# Recognition of an endolysin surface by a minibinder

The endolysin surface considered here is a patchwork of loops, short strands and helices, where exposed backbone lies among nonpolar, polar and charged side chains. A 94-residue minibinder is varied against it, each trial starting from the current lead, the best design so far. All complexes are modeled, and all outcomes are predictions rather than measurements.

Target sequence: MTDPVCPAALAIVKEAEGLYLTAYRCPAGVPSVGWGHTAGVKMGQTISRAQAEAYLAADMAEAAAAVDRLVKVPITDNQRGALSSFVMNLGAGNLQESTLLRLLNQRDYAGAADQFGRWVYATVNGVKTELPGLVKRRAAERALFLTP

Starting binder: GLDLERLRRLLEESKNRKEVRRVLRDYLEEVLRESEDGEISEETKEALREFNDIFADFVQRKGYDHREFPFYIFFRRNERGRLVVTIILIDADQ

Modelled complex:
Amino acid sequence: MTDPVCPAALAIVKEAEGLYLTAYRCPAGVPSVGWGHTAGVKMGQTISRAQAEAYLAADMAEAAAAVDRLVKVPITDNQRGALSSFVMNLGAGNLQESTLLRLLNQRDYAGAADQFGRWVYATVNGVKTELPGLVKRRAAERALFLTP
Amino acid sequence: GLDLERLRRLLEESKNRKEVRRVLRDYLEEVLRESEDGEISEETKEALREFNDIFADFVQRKGYDHREFPFYIFFRRNERGRLVVTIILIDADQ
Repeated sequence: MTDPVCPAALAIVKEAEGLYLTAYRCPAGVPSVGWGHTAGVKMGQTISRAQAEAYLAADMAEAAAAVDRLVKVPITDNQRGALSSFVMNLGAGNLQESTLLRLLNQRDYAGAADQFGRWVYATVNGVKTELPGLVKRRAAERALFLTP
Repeated sequence: GLDLERLRRLLEESKNRKEVRRVLRDYLEEVLRESEDGEISEETKEALREFNDIFADFVQRKGYDHREFPFYIFFRRNERGRLVVTIILIDADQ
């Protein structure tokens, strides 16, 4: 089933990514536009708000397709959305290798929910550091995951 | 020691995402090792901008999702006018 990603998940991404209608380089140097869209983007590109919405929907659908392939247990639309937001931020490979997914596929939904909060650290100039923006996003994803 | 030709070679020789992450981490950590508390030269800043382009092109050519290799590089000037870099590599306990 390729159902659309739930609106609450789109809201999480929009809050975390910010909207840019003129192409910019993300911190990793990748040309980006809209809410973190990268495929085919060239510096100097300008898009409409409607195009940004279309890119987000398509990007989240792609993330959700990865979630659908990786999750082997029943999940709600909200759980699918939370995981799709996670994949949008960290990529399908990180979900695939995560303890979160392992617990989820054992039907340990509460344990999987608790794993979102572990994905909040970065190495900042060699120092392991908790990033407030990641804490906020992971908390929103966990809350969505736990909402029936 | 910031050799962009070596970086290109190591990226092309990488066999999987794990090796790509290692090449990325090693390069950025070498930049920090060669700095003095994050203070860098204008030449190093240019090399890091070129690194960004090289890595972005590599990710695109391989069909990888750049979000699987999250890092940030910020430049600022301190109170003495010296160029300072902050390099952030997103870590998570999986």

## The binder's second strand

Trial 1 makes the change I88L, and our model suggests that it hinders recognition of the target. Neither the starting binder nor the variant can be placed reliably on the endolysin, so no contacts explain the result. The starting design remains the current lead.

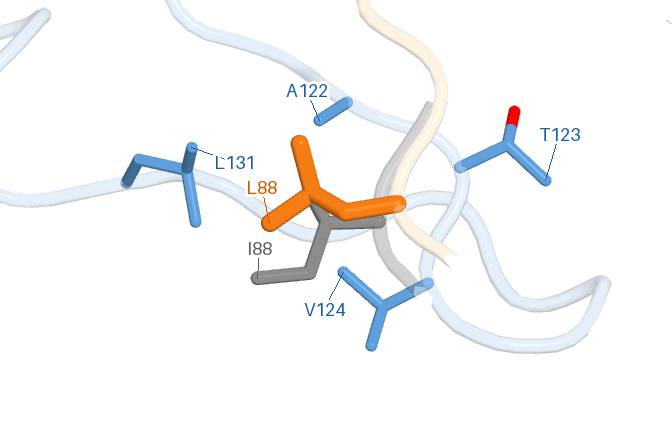
Binder change I88L near target A122, T123, V124 and L131, with the old side chain gray, the new one orange and target residues blue. Each close-up shows one of several predicted models, with close polar atoms joined by dashes; a bond that most other predictions lack is treated as absent in the text.

In trial 2, the complex formed with L89I is predicted to be tighter than with the current lead. The binder now adopts a well-defined position, with the backbone of I89 hydrogen-bonded to that of target T123. Isoleucine branches at its β-carbon and favors extended backbone more than leucine does, which may ready this strand for pairing. L89I is carried forward.

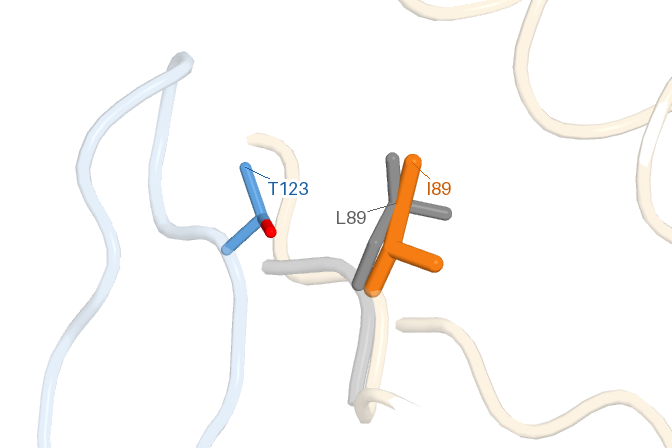
Binder change L89I beside target T123.

## The binder's loops

With E68S in place in trial 3, predicted binding is stronger than for the current lead. Binder E68 rests against target G91, whereas S68 hydrogen-bonds to the backbone of target G93 and, through its own backbone, to target N94. A short polar side chain seems to suit this end of a target helix. Binder R17 also gains contacts with target G93, Q96 and E97, while binder H66 and F71 leave target V30 and A28. E68S is kept.

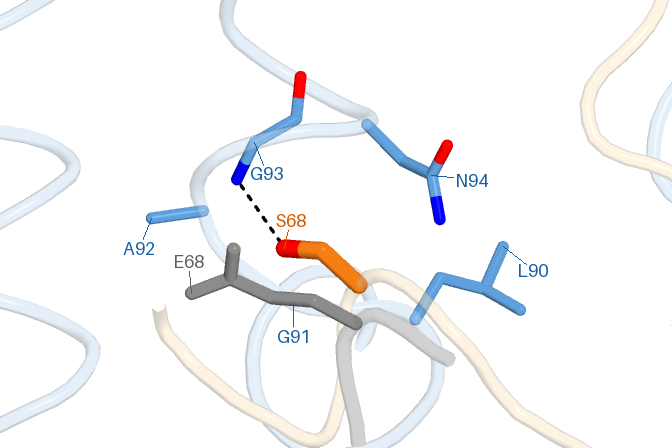
Binder change E68S with the target segment from L90 to N94.

After D65S in trial 4, the modeled interface is plausibly less stable. Binder D65 hydrogen-bonds to the backbone of target A92, but serine finds no lasting partner. Binder S68 also loses its bond to target G93, and binder D91 its contacts with target A122 and T123. Aspartate may help position the loop, and it stays.

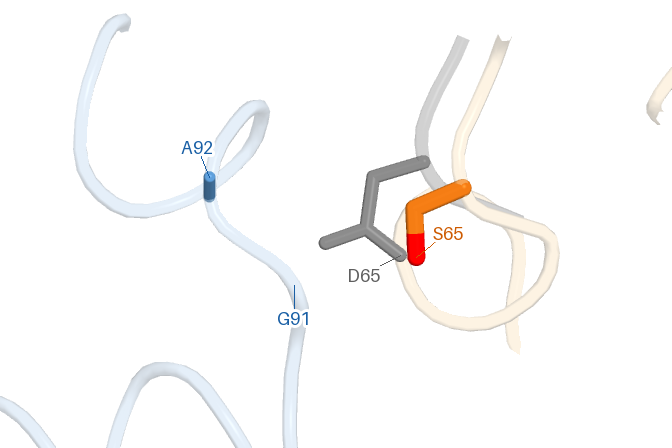
Binder change D65S near target G91 and A92.

Trial 5 introduces A92K in the binder, which our model suggests hinders recognition. Alanine only grazes target N94 and W119, while lysine lies against target E97 and W119 and forms a salt bridge with E97. Elsewhere, binder R25 loses its hydrogen bond to target T123, and binder I90 parts from target L134. These losses may outweigh the new ion pair, and the change is dropped.

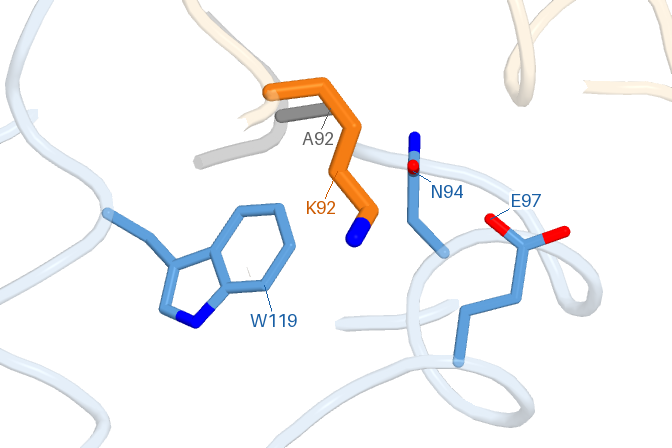
Binder change A92K with target N94, E97 and W119.

## The strands facing target P27 and N125

In trial 6, the modeled complex bearing F74N is likely about as tight as that of the current lead. Binder F74, in the first strand, lies against target P27, whereas asparagine makes no persistent contact. Binder F71 meanwhile settles back onto target A28, perhaps offsetting the loss. F74 is retained.

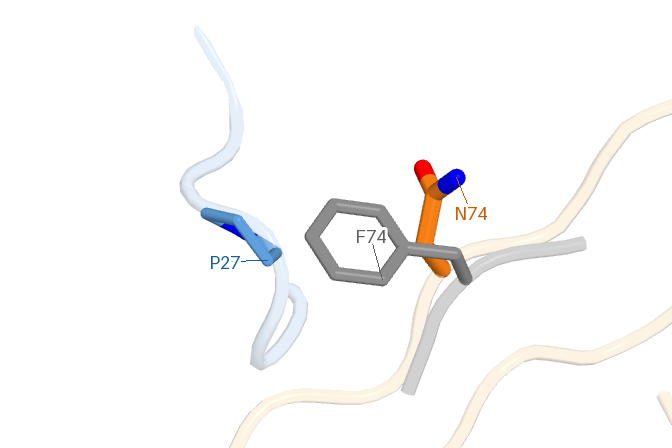
Binder change F74N beside target P27.

With I87K in place in trial 7, binding is predicted to be far weaker. The backbone of binder I87 hydrogen-bonds with target N125, but the lysine variant has no dependable placement. Lysine offers the same backbone groups, so the branched, nonpolar side chain probably matters for holding the strand in shape. I87 stays.

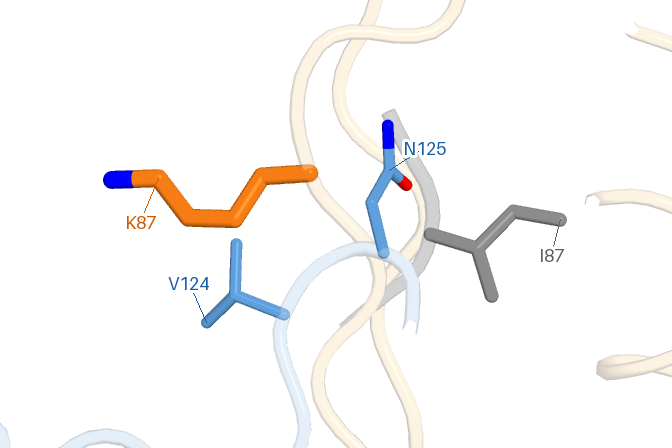
Binder change I87K, laid onto the earlier design's pose, with target V124 and N125.

## The binder's helices, loops and strand edge

Trial 8 combines R21Y and N52K, after which the modeled interface is plausibly more stable. In the binder's second helix, Y21 gives up arginine's hydrogen bond to target N94 and salt bridge with target E97. Nearby, binder R17 switches its hydrogen bond from target Q96 to N94, and binder K18 comes against target E97.

In the third helix, N52 only brushes target A28, whereas K52 rests on it and hydrogen-bonds to the backbone of target P27. Binder F71 also meets A28. Lysine's reach may help, but neither change is tested alone. Both are carried forward.

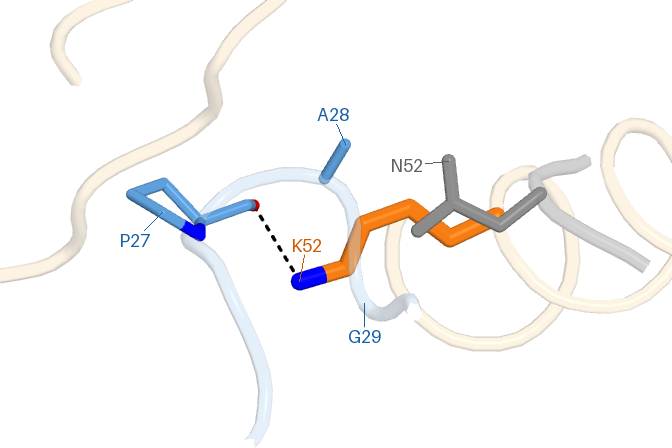
Binder change N52K with target P27, A28 and G29.

For trial 9, our model suggests that A92G in the binder hinders recognition. Glycine, like alanine, scarcely reaches target N94 and W119, but binder Q94 loses its hydrogen bond to the backbone of target R118. Added flexibility may unsettle the binder's tail. Alanine, which outperforms both a larger and a smaller replacement, remains.

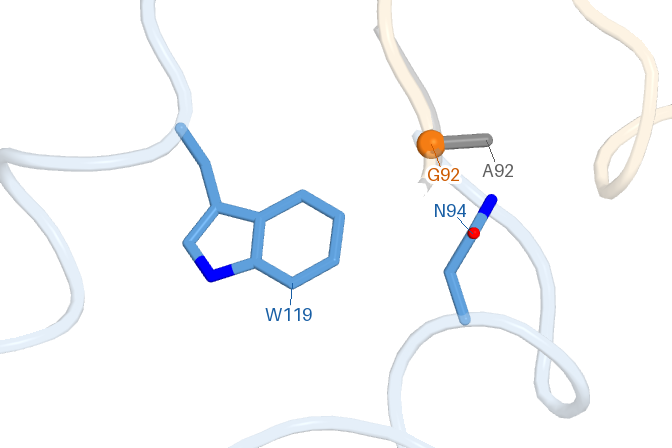
Binder change A92G near target N94 and W119.

In trial 10, the complex bearing L32Y and T86K is predicted to be about as tight as that of the current lead. Binder Y32 lies against target N125 as leucine does, and binder K86 rests on target V124, which threonine only skims. Hydrogen bonds are lost between binder R25 and target T123, and between the binder's V85 backbone and target N125. Gain and loss may cancel, and neither change is kept.

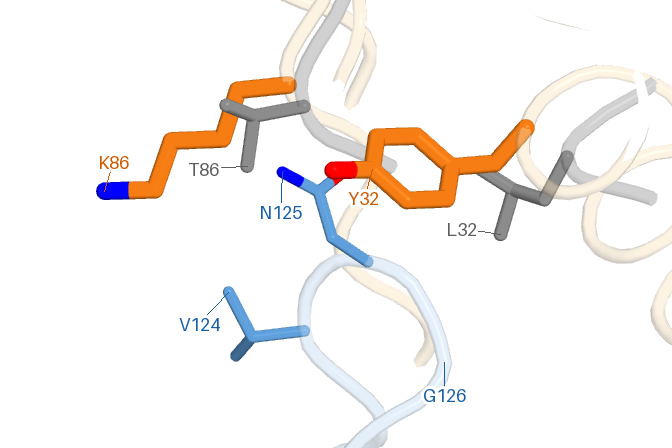
Binder changes L32Y and T86K with target V124, N125 and G126.

With A56N in place in trial 11, computed binding is stronger than for the current lead. Binder A56, in the third helix, has no regular partner, while asparagine hydrogen-bonds to the backbone of target A28. Its amide appears to reach a polar group that a methyl cannot satisfy, without displacing other contacts. A56N joins the lead.

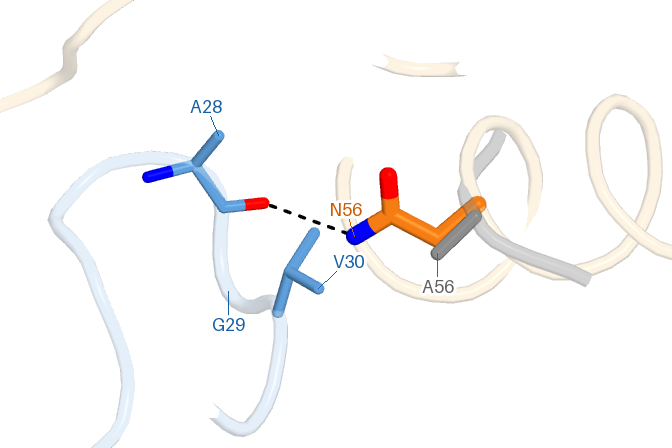
Binder change A56N with target A28, G29 and V30.

After L32F and R67F in trial 12, the modeled interface is plausibly much less stable. The phenylalanines keep their predecessors' partners, target N125 for position 32 and target M88 for position 67. However, binder I73 loses its backbone pairing with target P27, binder S68 its bond to target N94, and binder K18 its contact with target E97. The rigid rings may shift how the binder sits, though their effects cannot be separated. Both are discarded.

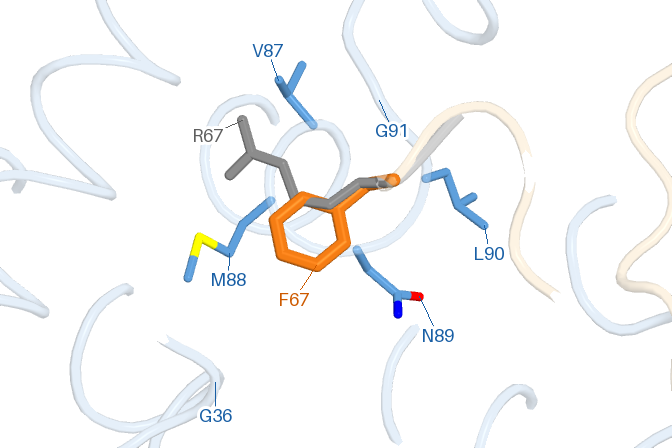
Binder change R67F with target G36 and the segment from V87 to G91.

## The target's T123 strand, G93 helix and P27 loop

Trial 13 makes the change I89N, which our model suggests greatly hinders recognition. Where binder I89 pairs with the backbone of target T123, the variant cannot be positioned with confidence. Asparagine is polar and a poor strand former. Since leucine also leaves the placement uncertain, β-branching probably matters here beyond hydrophobicity alone. I89 is retained.

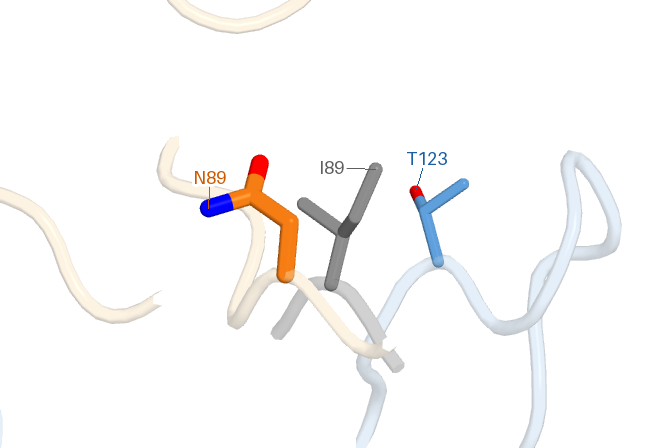
Binder change I89N beside target T123.

In trial 14, the modeled complex bearing K52E and S68D is likely no different in strength from that of the current lead. Binder E52 rests on target A28, as K52 does. Binder S68 at this stage bonds only to target N94, through its own backbone. D68 keeps that bond, nestles against target G91 and G93, and hydrogen-bonds to the backbone of G93 and N94. The contacts do not explain why this richer network brings no net gain, and the lead is unchanged.

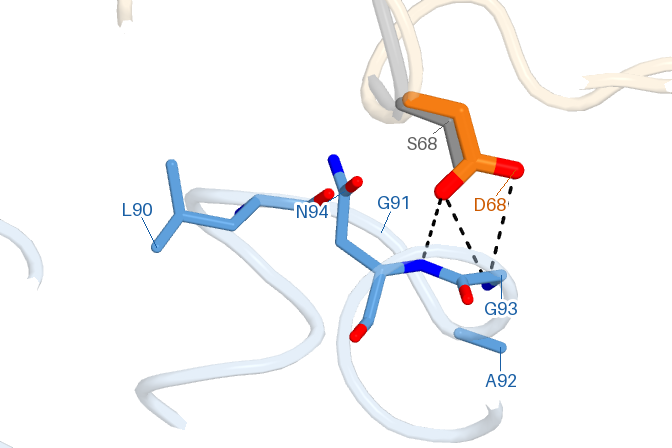
Binder change S68D with the target segment from L90 to N94.

With I89S and A92H in the binder in trial 15, binding is expected to be far weaker. In the lead, I89 pairs with target T123 and A92 lightly touches target N94 and W119; the variant yields no trustworthy arrangement. The result fits a preference for isoleucine at position 89, but histidine may also contribute. Neither change is kept.

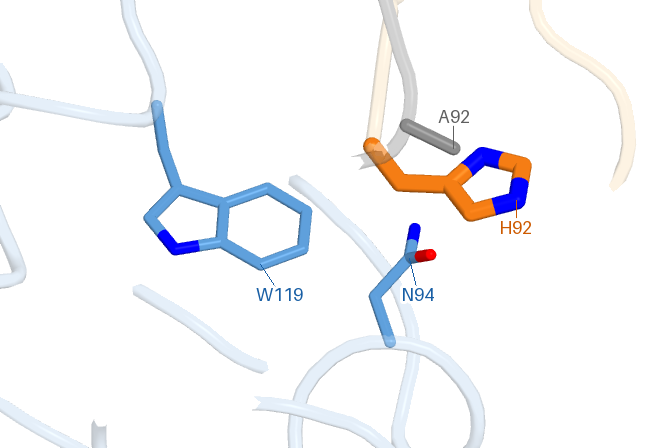
Binder change A92H near target N94 and W119.

After Y21R and Y72Q in trial 16, the modeled interface is plausibly more stable. Binder Y21 has no lasting contact, whereas the restored arginine hydrogen-bonds to target N94 and forms a salt bridge with target E97. Binder Q72 lies against target P27, as tyrosine does.

Around them, binder R17 trades its bond to target N94 for packing against E97, binder K18 lets go of E97, and binder S68 regains its bond to the target's G93 backbone. Arginine's contacts are a reasonable explanation, but the earlier pair that removes it also improves the prediction, so its contribution is unresolved. Both changes are kept.

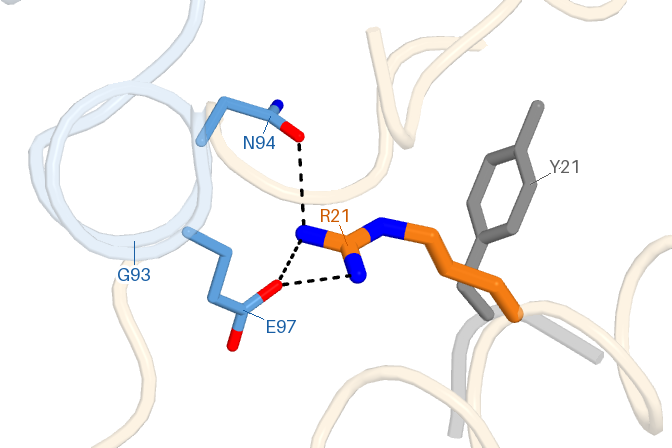
Binder change Y21R with target G93, N94 and E97.

## The interface as a whole

The design from trial 16 is the best overall, with a confidently modeled interface and predicted binding far better than at the start. It carries N52K, A56N, E68S, Y72Q and L89I, with position 21 back to its original arginine.

Final binder: GLDLERLRRLLEESKNRKEVRRVLRDYLEEVLRESEDGEISEETKEALREFKDIFNDFVQRKGYDHRSFPFQIFFRRNERGRLVVTIIIIDADQ

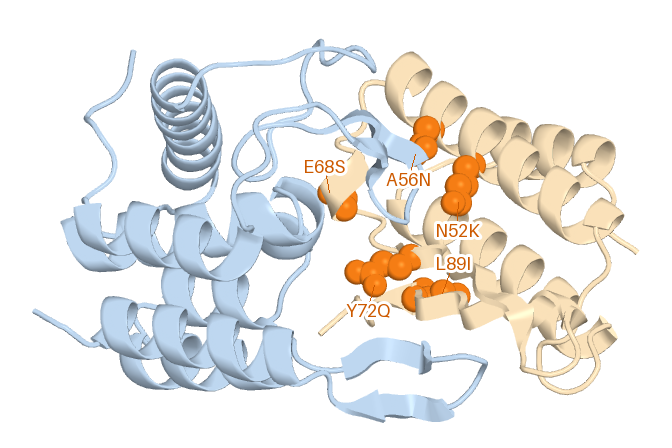
The final complex, with the target pale blue, the binder pale orange and side chains that differ from the start as orange spheres.

The predictions chiefly favor a binder that pairs its backbone with the target stretch from Y121 to N125, here through binder I87, I89 and D91. Positions 87 and 89 do best with nonpolar, β-branched isoleucine, while binder I88 and I90 cover target V124 and L134.

Elsewhere, the models favor short polar side chains facing exposed target backbone: binder N56 at target A28, and binder S68 at target G93. Aspartate is preferred to serine at binder position 65, although its bond is absent from the final interface. Target E97 is met by the positive charges of binder R17 and R21. Target P27 and A28 take backbone pairing from binder I73 and packing from binder positions 52, 71, 72 and 74, where the side chains that are varied appear less constrained.

The predictions argue against lysine at binder position 87, polar residues at 89, lysine or glycine in place of alanine at 92, and phenylalanines together at 32 and 67. They favor adding a contact where the existing backbone pairing can stay intact.